The target was a DUF2442 domain-containing protein from Pseudomonadota.

Target sequence: MVAVKVLEGYRLWVRFDDGVEGEVDMGQLVHSPAAGVFAALVDQDIFAKAYVEHGAVTWPGELDLAPDAMHDEIKQNGIWVLR

Starting antibody Fv, with VH and VL each numbered sequentially: VH: QVQLQQSGSEMARPGASVKLPCKASGDNFTLQFIHWVKQRHGHGPEWIGNIYPKNGLTNYAEKFKNKVTLTVDRSSRTVYMHLSRLTSEDSAVYYCTRSILFRPMDYWGQGTSLTVSS VL: DILMTQTPLSLPVSLGDQASISCRSSQNLQAYFGSSHHEWYLQRPGQSPKLLIYKVSKRASGVPDRFSGSGSGTDFTLKISRVEAEDLGIYYCFQRNFSPYTFGGGTKLEIK

Co-folded model of the target and the binder:
Amino acid sequence: MVAVKVLEGYRLWVRFDDGVEGEVDMGQLVHSPAAGVFAALVDQDIFAKAYVEHGAVTWPGELDLAPDAMHDEIKQNGIWVLR
Amino acid sequence: QVQLQQSGSEMARPGASVKLPCKASGDNFTLQFIHWVKQRHGHGPEWIGNIYPKNGLTNYAEKFKNKVTLTVDRSSRTVYMHLSRLTSEDSAVYYCTRSILFRPMDYWGQGTSLTVSS
Amino acid sequence: DILMTQTPLSLPVSLGDQASISCRSSQNLQAYFGSSHHEWYLQRPGQSPKLLIYKVSKRASGVPDRFSGSGSGTDFTLKISRVEAEDLGIYYCFQRNFSPYTFGGGTKLEIK
Repeated sequence: MVAVKVLEGYRLWVRFDDGVEGEVDMGQLVHSPAAGVFAALVDQDIFAKAYVEHGAVTWPGELDLAPDAMHDEIKQNGIWVLR
Repeated sequence: QVQLQQSGSEMARPGASVKLPCKASGDNFTLQFIHWVKQRHGHGPEWIGNIYPKNGLTNYAEKFKNKVTLTVDRSSRTVYMHLSRLTSEDSAVYYCTRSILFRPMDYWGQGTSLTVSS
Repeated sequence: DILMTQTPLSLPVSLGDQASISCRSSQNLQAYFGSSHHEWYLQRPGQSPKLLIYKVSKRASGVPDRFSGSGSGTDFTLKISRVEAEDLGIYYCFQRNFSPYTFGGGTKLEIK
């Protein structure tokens, strides 16, 4: 992927190098009791620090999202809703 | 240089409550999760839960949800684990440990030995 | 809860041997949402646990390169290329992809 932009409400806009683009909605995941390591993203100051590293959406501290899964969901549905 | 200071030993009677401190020193106190881990003698460790001092967010393993409450005093940089309705099964070493954001638990306190006996 | 099963429970070795410890999770730790946060800890007698490996294969600061981690999905391995006396103790695998975070039952590395 080549770009990420942080939106309000725990959402991201992303674009891949093949032109696929869409949204990632993390609102349900970060508030889930099963969030695991993602629970810290409920802090908006941390969430806002998303960037692209090695082709993946990444946060400082070596947390990232799976770029292949993201691409497939966005290509099919226009959005990836994380639960 | 981070340090997590715990009391060495605590004694309690069955049915009582206890409050175990974990005092953090060093940078990044508000960007750390403070985790608690129980280890009974001769057993492996168990993750109890954690607290995020910046906003007080807590997460608990279901097993400990009605036994443990985590709190933070930001001014003294101390996290407290409150254990209630103590039984002999609560006798264990309790570690506090920290993770910076999504990084692993890379620094551990020396543990508090809790003994619950009549 | 995710069960983490370690084998063997006890691993007797001579100094200088290679050692290998297995950890199996009851669920795939590699989900759509991110990396496997699978870790290895060493607890020496009378000490707190010490982080060795995180994110499956990354060595923590100060951990010698004789320690290596590998694996994916449900199967993870810690290898020690040349066991030294300071490596003796109990090794625990750990996952923090899904709450509650869970440790394995432990593998005791001991001489002879």

All structures and binding outcomes described here were computed, not measured.

## Round 1: VL K58R and Y101H

The substitutions VL K58R and VL Y101H left predicted binding about the same, so the starting design remained the current lead. In CDR-L2, arginine kept the lysine's salt bridge to target Glu62 and also packed against it. In CDR-L3, histidine still rested on target Gly36 but lost the tyrosine's hydrogen bond to its backbone. VL Ser99 picked up a bond to that backbone and a contact with target Ala34, while VL Phe33 gained a backbone bond to target Ala66. These gains may have offset the loss.

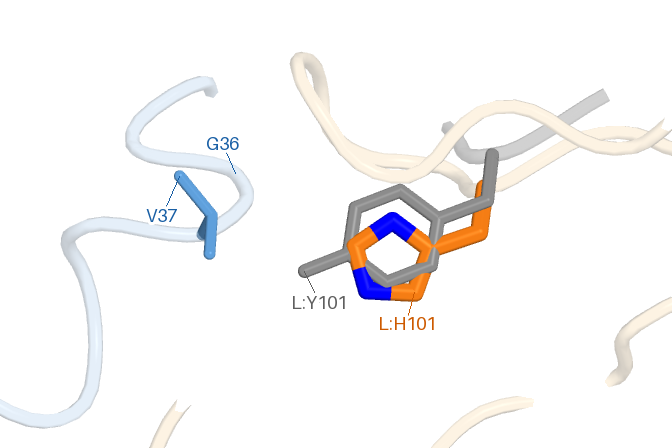
VL Y101H is shown with the old side chain in gray, the new one in orange, and target Gly36 and Val37 in blue. Here and below, any dashes link polar atoms that lie close in one sampled model; a bond that most other predictions lack is treated as absent in the text.

## Round 2: VL F33S

With VL F33S in CDR-L1, the modelled interface improved, and this design became the current lead. Phenylalanine had packed against target Phe38, whereas serine hydrogen-bonded to both the backbone and side chain of target Asp64. VL Ser99 also gained contact with target Ala34. A small hydroxyl-bearing residue suits an aspartate neighbour, and that pairing may have been worth more than the aromatic contact, though removing bulk could also have helped the loop settle.

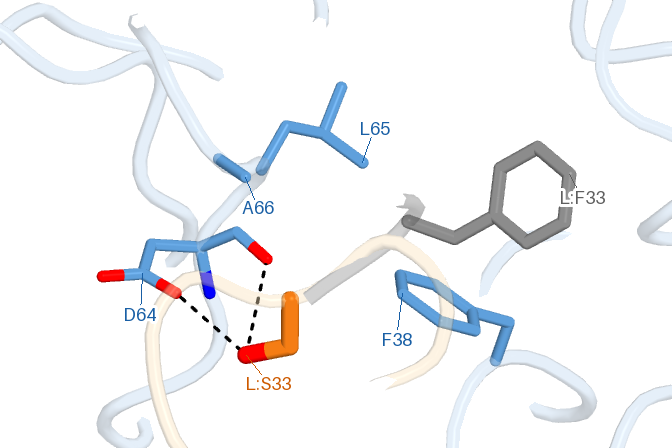
VL F33S is shown near target Phe38, Asp64, Leu65 and Ala66, with the old binder laid onto the new pose.

## Round 3: VH F33V and VL K55H

Combining VH F33V with VL K55H was predicted to impair binding, and neither was kept. In CDR-H1, the shorter valine lost the phenylalanine's contact with target Ala40. In CDR-L2, histidine lay against target Glu62 without the lysine's hydrogen bond to its backbone. VH Tyr52 now touched target Ala40 but gave up its hydrogen bond to target Asp43, and both it and VH Lys54 stopped packing on that aspartate. Either substitution could have caused the decline.

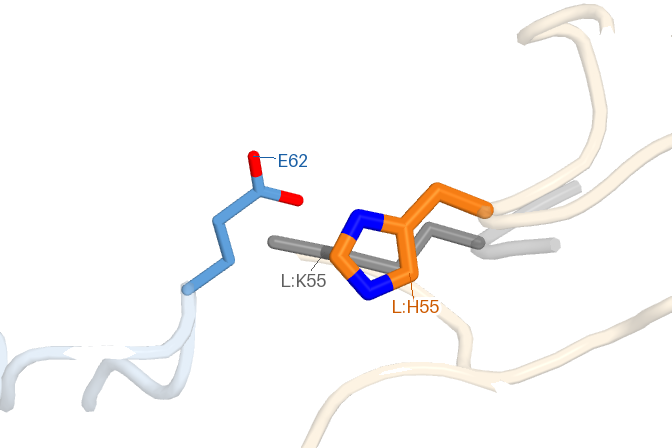
VL K55H is shown beside target Glu62.

## Round 4: VH Y52F and VL N97E

After VH Y52F and VL N97E, predicted binding was stronger, and both were carried forward. Without its hydroxyl, the CDR-H2 ring exchanged a hydrogen bond and packing with target Asp43 for a nonpolar contact with target Ile46. In CDR-L3, asparagine had only grazed target Ala35 through Val37, while glutamate formed a backbone-to-backbone bond with target Val37. That bond did not use the new charge, so it may reflect a shift in the loop.

Elsewhere, VH Leu57 gained contact with target Ala39. VH Leu101 eased off target Ile46, VH Phe102 left target Trp59, and VL Ser33 lost its bond to the target Asp64 backbone. The net benefit could not be assigned to either substitution alone.

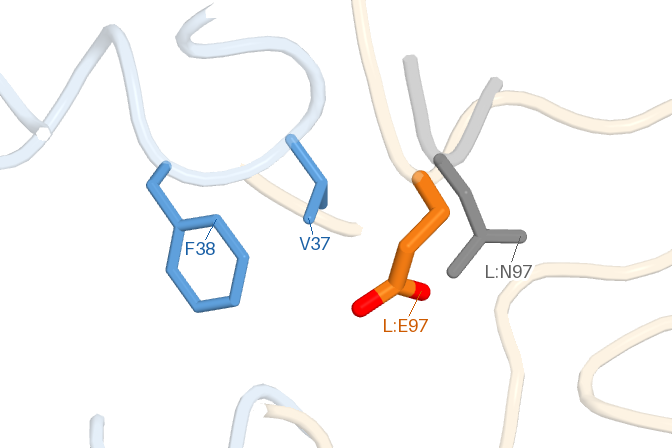
VL N97E is shown with target Val37 and Phe38.

## Round 5: VH L101S and VL A31S

The modelled interface deteriorated sharply with VH L101S and VL A31S, and the pair was dropped. In CDR-H3, leucine had brushed target Ile46 and Pro60, and serine made no lasting contact. In CDR-L1, alanine had skimmed target Ala69 and Trp80, and serine skimmed target Phe38 instead.

The clearer losses lay elsewhere. VL Arg96 and Glu97 lost their backbone bonds to target Val37, and VH Leu57 left target Ala39, although VH Phe102 regained target Trp59. One or both of the replaced nonpolar residues may have helped position the binding loops.

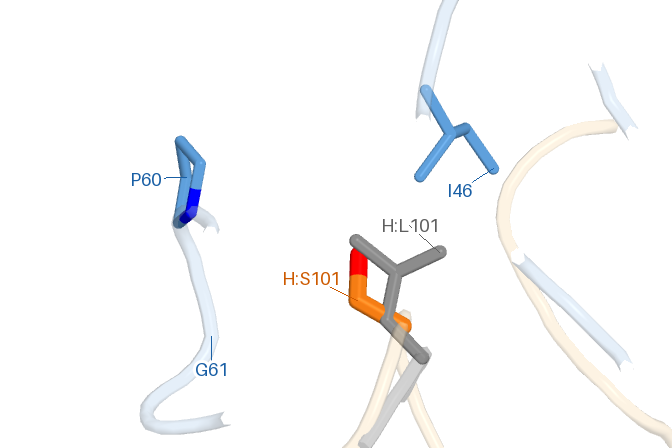
VH L101S is shown with target Ile46, Pro60 and Gly61.

## Round 6: VL Y32L

VL Y32L made predicted binding much weaker and was not kept. In the current lead, this CDR-L1 tyrosine sat against a hydrophobic patch of target Leu29, Phe38, Trp80 and Leu82. It also made a backbone-to-backbone bond with target Ala66 and a hydrogen bond to the backbone of target Arg83. Leucine preserved everything except the bond to target Arg83. That bond probably mattered, and a branched side chain may also fit the patch less closely than a flat ring, even while touching the same residues.

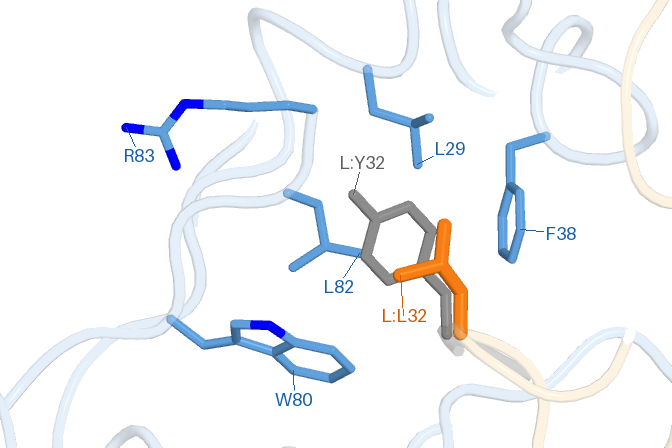
VL Y32L is shown among target Leu29, Phe38, Trp80, Leu82 and Arg83.

## Round 7: VH F102N

VH F102N was predicted to impair binding severely, so the current lead stood. This CDR-H3 phenylalanine had packed against target Val37, Ala40, Leu41, Ile46, Gly61 and Leu63, of which asparagine retained only Leu63. The backbone bonds from VL Arg96 and Glu97 to target Val37 also disappeared, while VH Leu101 gained packing on target Pro60. A small polar amide was probably a poor replacement for a large ring in such hydrophobic surroundings.

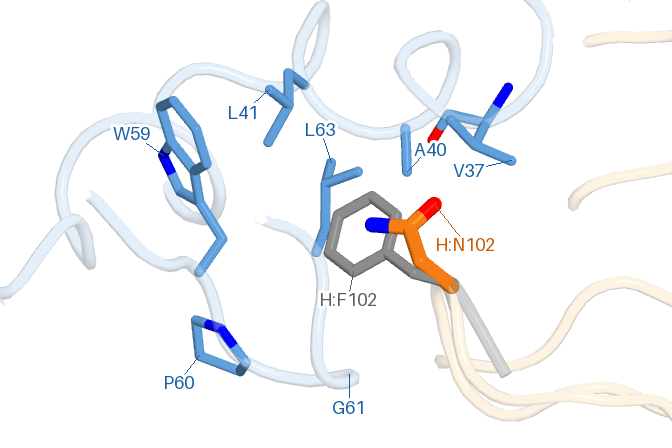
VH F102N is shown with target Val37, Ala40, Leu41, Trp59, Pro60, Gly61 and Leu63.

## Round 8: VL Y101F

Predicted binding was essentially unchanged by VL Y101F, which was not adopted. The ring still lay on target Gly36, but removing the hydroxyl cost the hydrogen bonds to the backbones of target Gly36 and Val37. As in round 1, VL Ser99 formed a bond to target Gly36, suggesting that a neighbour could cover for the missing hydroxyl.

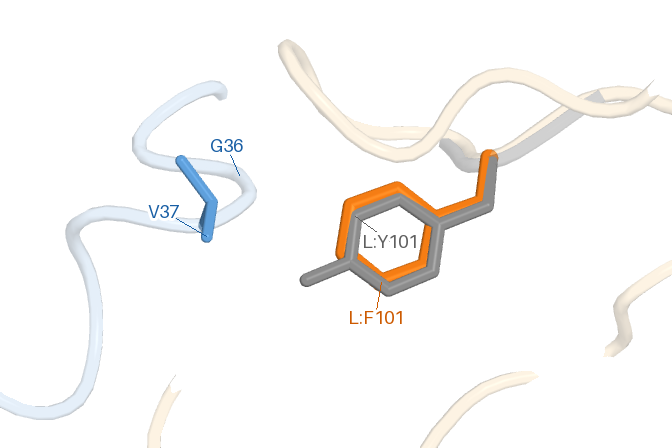
VL Y101F is shown beside target Gly36 and Val37.

## Round 9: VL Y32K

With VL Y32K, the modelled interface deteriorated, and the tyrosine stayed. Lysine's long chain still packed against target Leu29, Phe38 and Leu82, and the bonds to target Ala66 and Arg83 survived. Contact with target Trp80 was lost, as was the backbone bond from VL Glu97 to target Val37. Reaching target Arg83 may explain why lysine cost less than leucine, but it apparently could not make up for the aromatic ring.

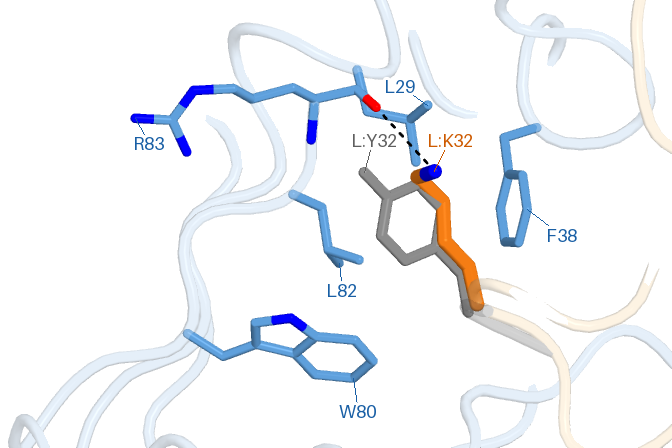
VL Y32K is shown among target Leu29, Phe38, Trp80, Leu82 and Arg83.

## Round 10: VL A31L

VL A31L was predicted to improve binding and joined the current lead. Alanine had made only glancing contact with target Ala69 and Trp80, and leucine merely brushed Trp80, so the contacts did not explain the gain. A larger nonpolar residue might have supported CDR-L1 next to VL Tyr32.

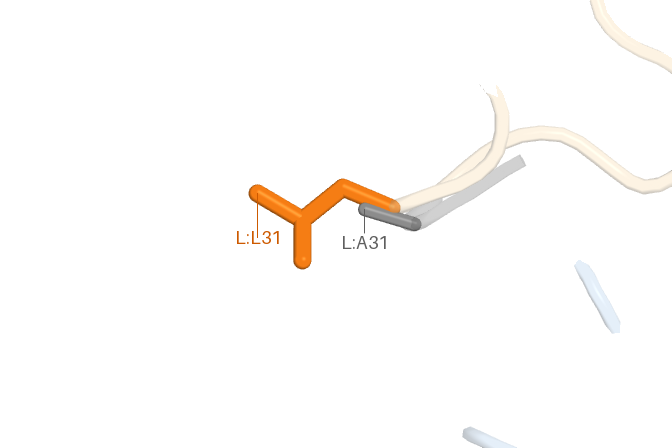
VL A31L is shown with no target residue close enough to be drawn.

## Round 11: VL Y32V

Predicted binding was weaker with VL Y32V, and it was discarded. Valine kept the packing on target Phe38 and Leu82 and the backbone bond to target Ala66, but no longer reached target Leu29, Trp80 or Arg83. VL Gly34 also lost a backbone bond to target Asp64.

The contacts did not explain why valine lost more of them than leucine yet suffered a smaller setback, although the two were compared with different leads. Across these replacements, only tyrosine both covered the whole patch and bonded to target Arg83.

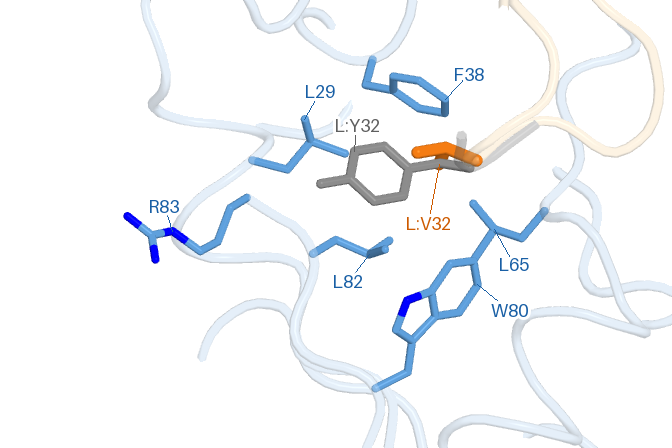
VL Y32V is shown with target Leu29, Phe38, Leu65, Trp80, Leu82 and Arg83.

## Round 12: VL S33T

VL S33T made little difference to predicted binding, so serine was retained. By now the serine only lightly touched target Phe38 and Asp64 through Ala66, without the hydrogen bonds seen in round 2. Threonine, with its extra methyl group, packed against target Phe38, but VL Gly34 lost its backbone bond to target Asp64. The two changes may have cancelled out.

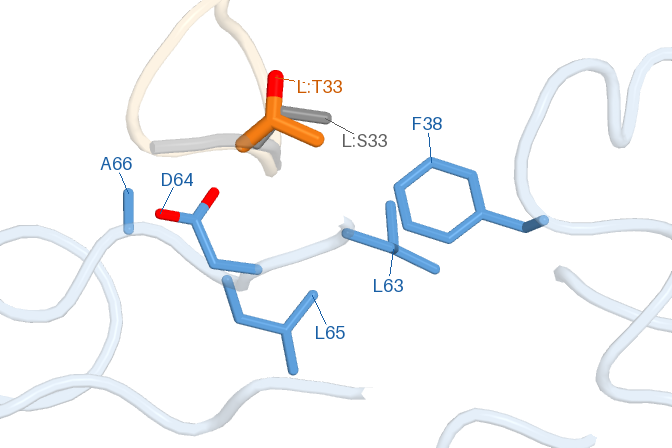
VL S33T is shown with target Phe38 and Leu63 through Ala66.

## Round 13: VH I100L and VL S36A

The modelled interface improved with VH I100L in CDR-H3 and VL S36A in CDR-L1, and both entered the current lead. Neither position held a persistent contact with the target before or after, so direct contacts offered no explanation. An effect on loop shape or internal packing was plausible, but the two contributions could not be separated.

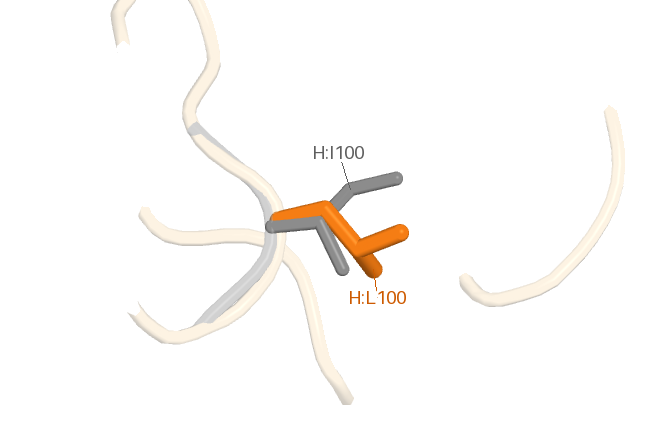
VH I100L is shown with no target residue near enough to be drawn.

## Round 14: VL Q30L

Predicted binding held steady after VL Q30L, which was not carried forward. Neither glutamine nor leucine engaged the target consistently at this CDR-L1 position. The predicted benefit of leucine at neighbouring VL position 31 therefore seemed specific to that site.

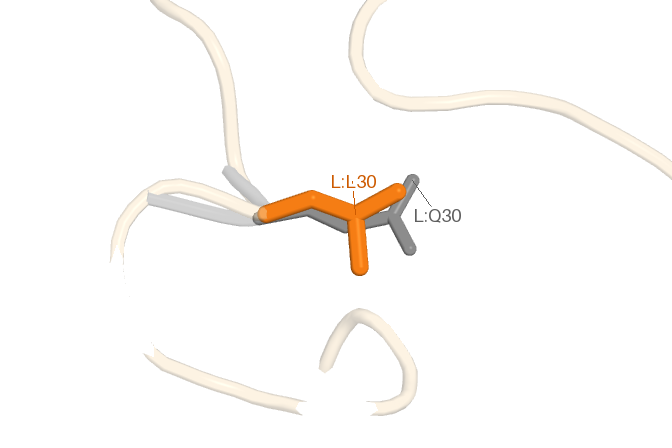
VL Q30L is shown without target residues, as none lay close enough.

## Round 15: VL K55R and Y101L

Together, VL K55R and VL Y101L left predicted binding roughly level, and the current lead was unchanged. Arginine replaced the lysine's bond to the target Glu62 backbone with packing and a salt bridge, but VL Lys58 lost its own salt bridge to that glutamate. In effect, the acid changed partners.

Leucine only grazed target Gly36, where tyrosine had packed and hydrogen-bonded. Once again VL Ser99 bonded to that backbone, and VH Phe33 gained contact with target Ala39, so gains and losses may have balanced.

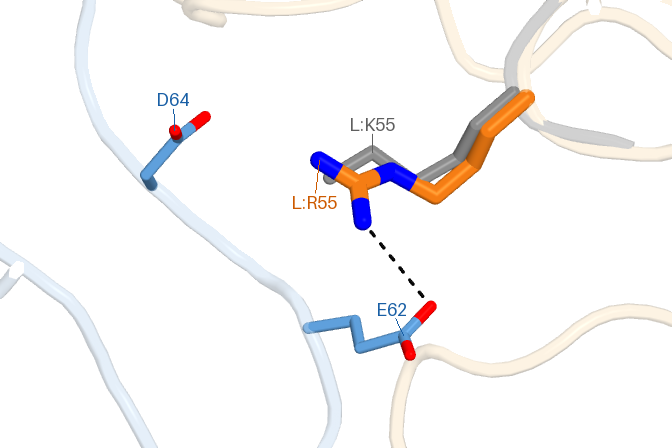
VL K55R is shown with target Glu62 and Asp64.

## The best design and what the target favors

The best design emerged in round 13, with far stronger predicted binding than the start and a confidently modelled interface. It carried VH Y52F and I100L, together with VL A31L, F33S, S36A and N97E.

Final sequence: VH: QVQLQQSGSEMARPGASVKLPCKASGDNFTLQFIHWVKQRHGHGPEWIGNIFPKNGLTNYAEKFKNKVTLTVDRSSRTVYMHLSRLTSEDSAVYYCTRSLLFRPMDYWGQGTSLTVSS VL: DILMTQTPLSLPVSLGDQASISCRSSQNLQLYSGSAHHEWYLQRPGQSPKLLIYKVSKRASGVPDRFSGSGSGTDFTLKISRVEAEDLGIYYCFQREFSPYTFGGGTKLEIK

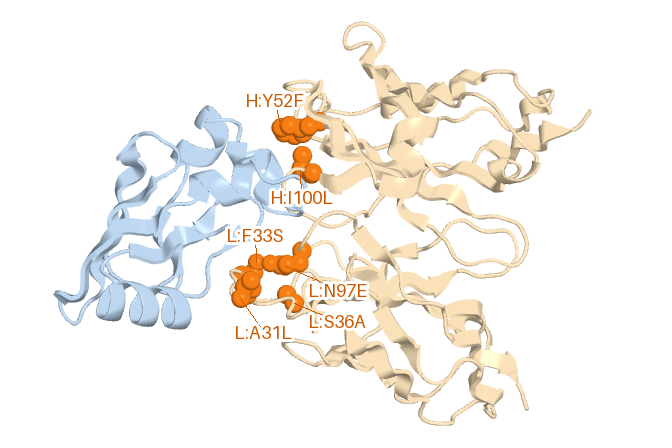
The final complex is shown with the target in pale blue, the binder in pale orange, and side chains that differ from the start as orange spheres.

The predictions favored two aromatic anchors, both present from the start. VH Phe102 occupied the hydrophobic site around target Val37, Leu41, Ile46, Trp59 and Leu63. VL Tyr32 covered target Leu29, Phe38, Trp80 and Leu82 while bonding to the target Arg83 backbone.

Around these anchors, the favored design placed nonpolar VH Phe33, Phe52 and Leu57 against target Ala39, Ala40 and Ile46. Positive side chains met the acids, with VH Lys54 at target Asp43 and Asp45, and VL Lys55 and Lys58 at target Glu62. Backbone bonds joined VL Arg96 and Glu97 to target Val37, and VL Gly34 to target Asp64.

In CDR-L1, the predictions preferred a small hydroxyl-bearing residue at VL position 33 and leucine over alanine at VL position 31. VL position 101 tolerated several side chains, perhaps because VL Ser99 could compensate. The predictions argued against replacing VL Tyr32 with an aliphatic or basic residue, or VH Phe102 with a small polar one. They also disfavored serines at VH 101 and VL 31, and valine at VH 33 with histidine at VL 55, although those substitutions were tested only as pairs.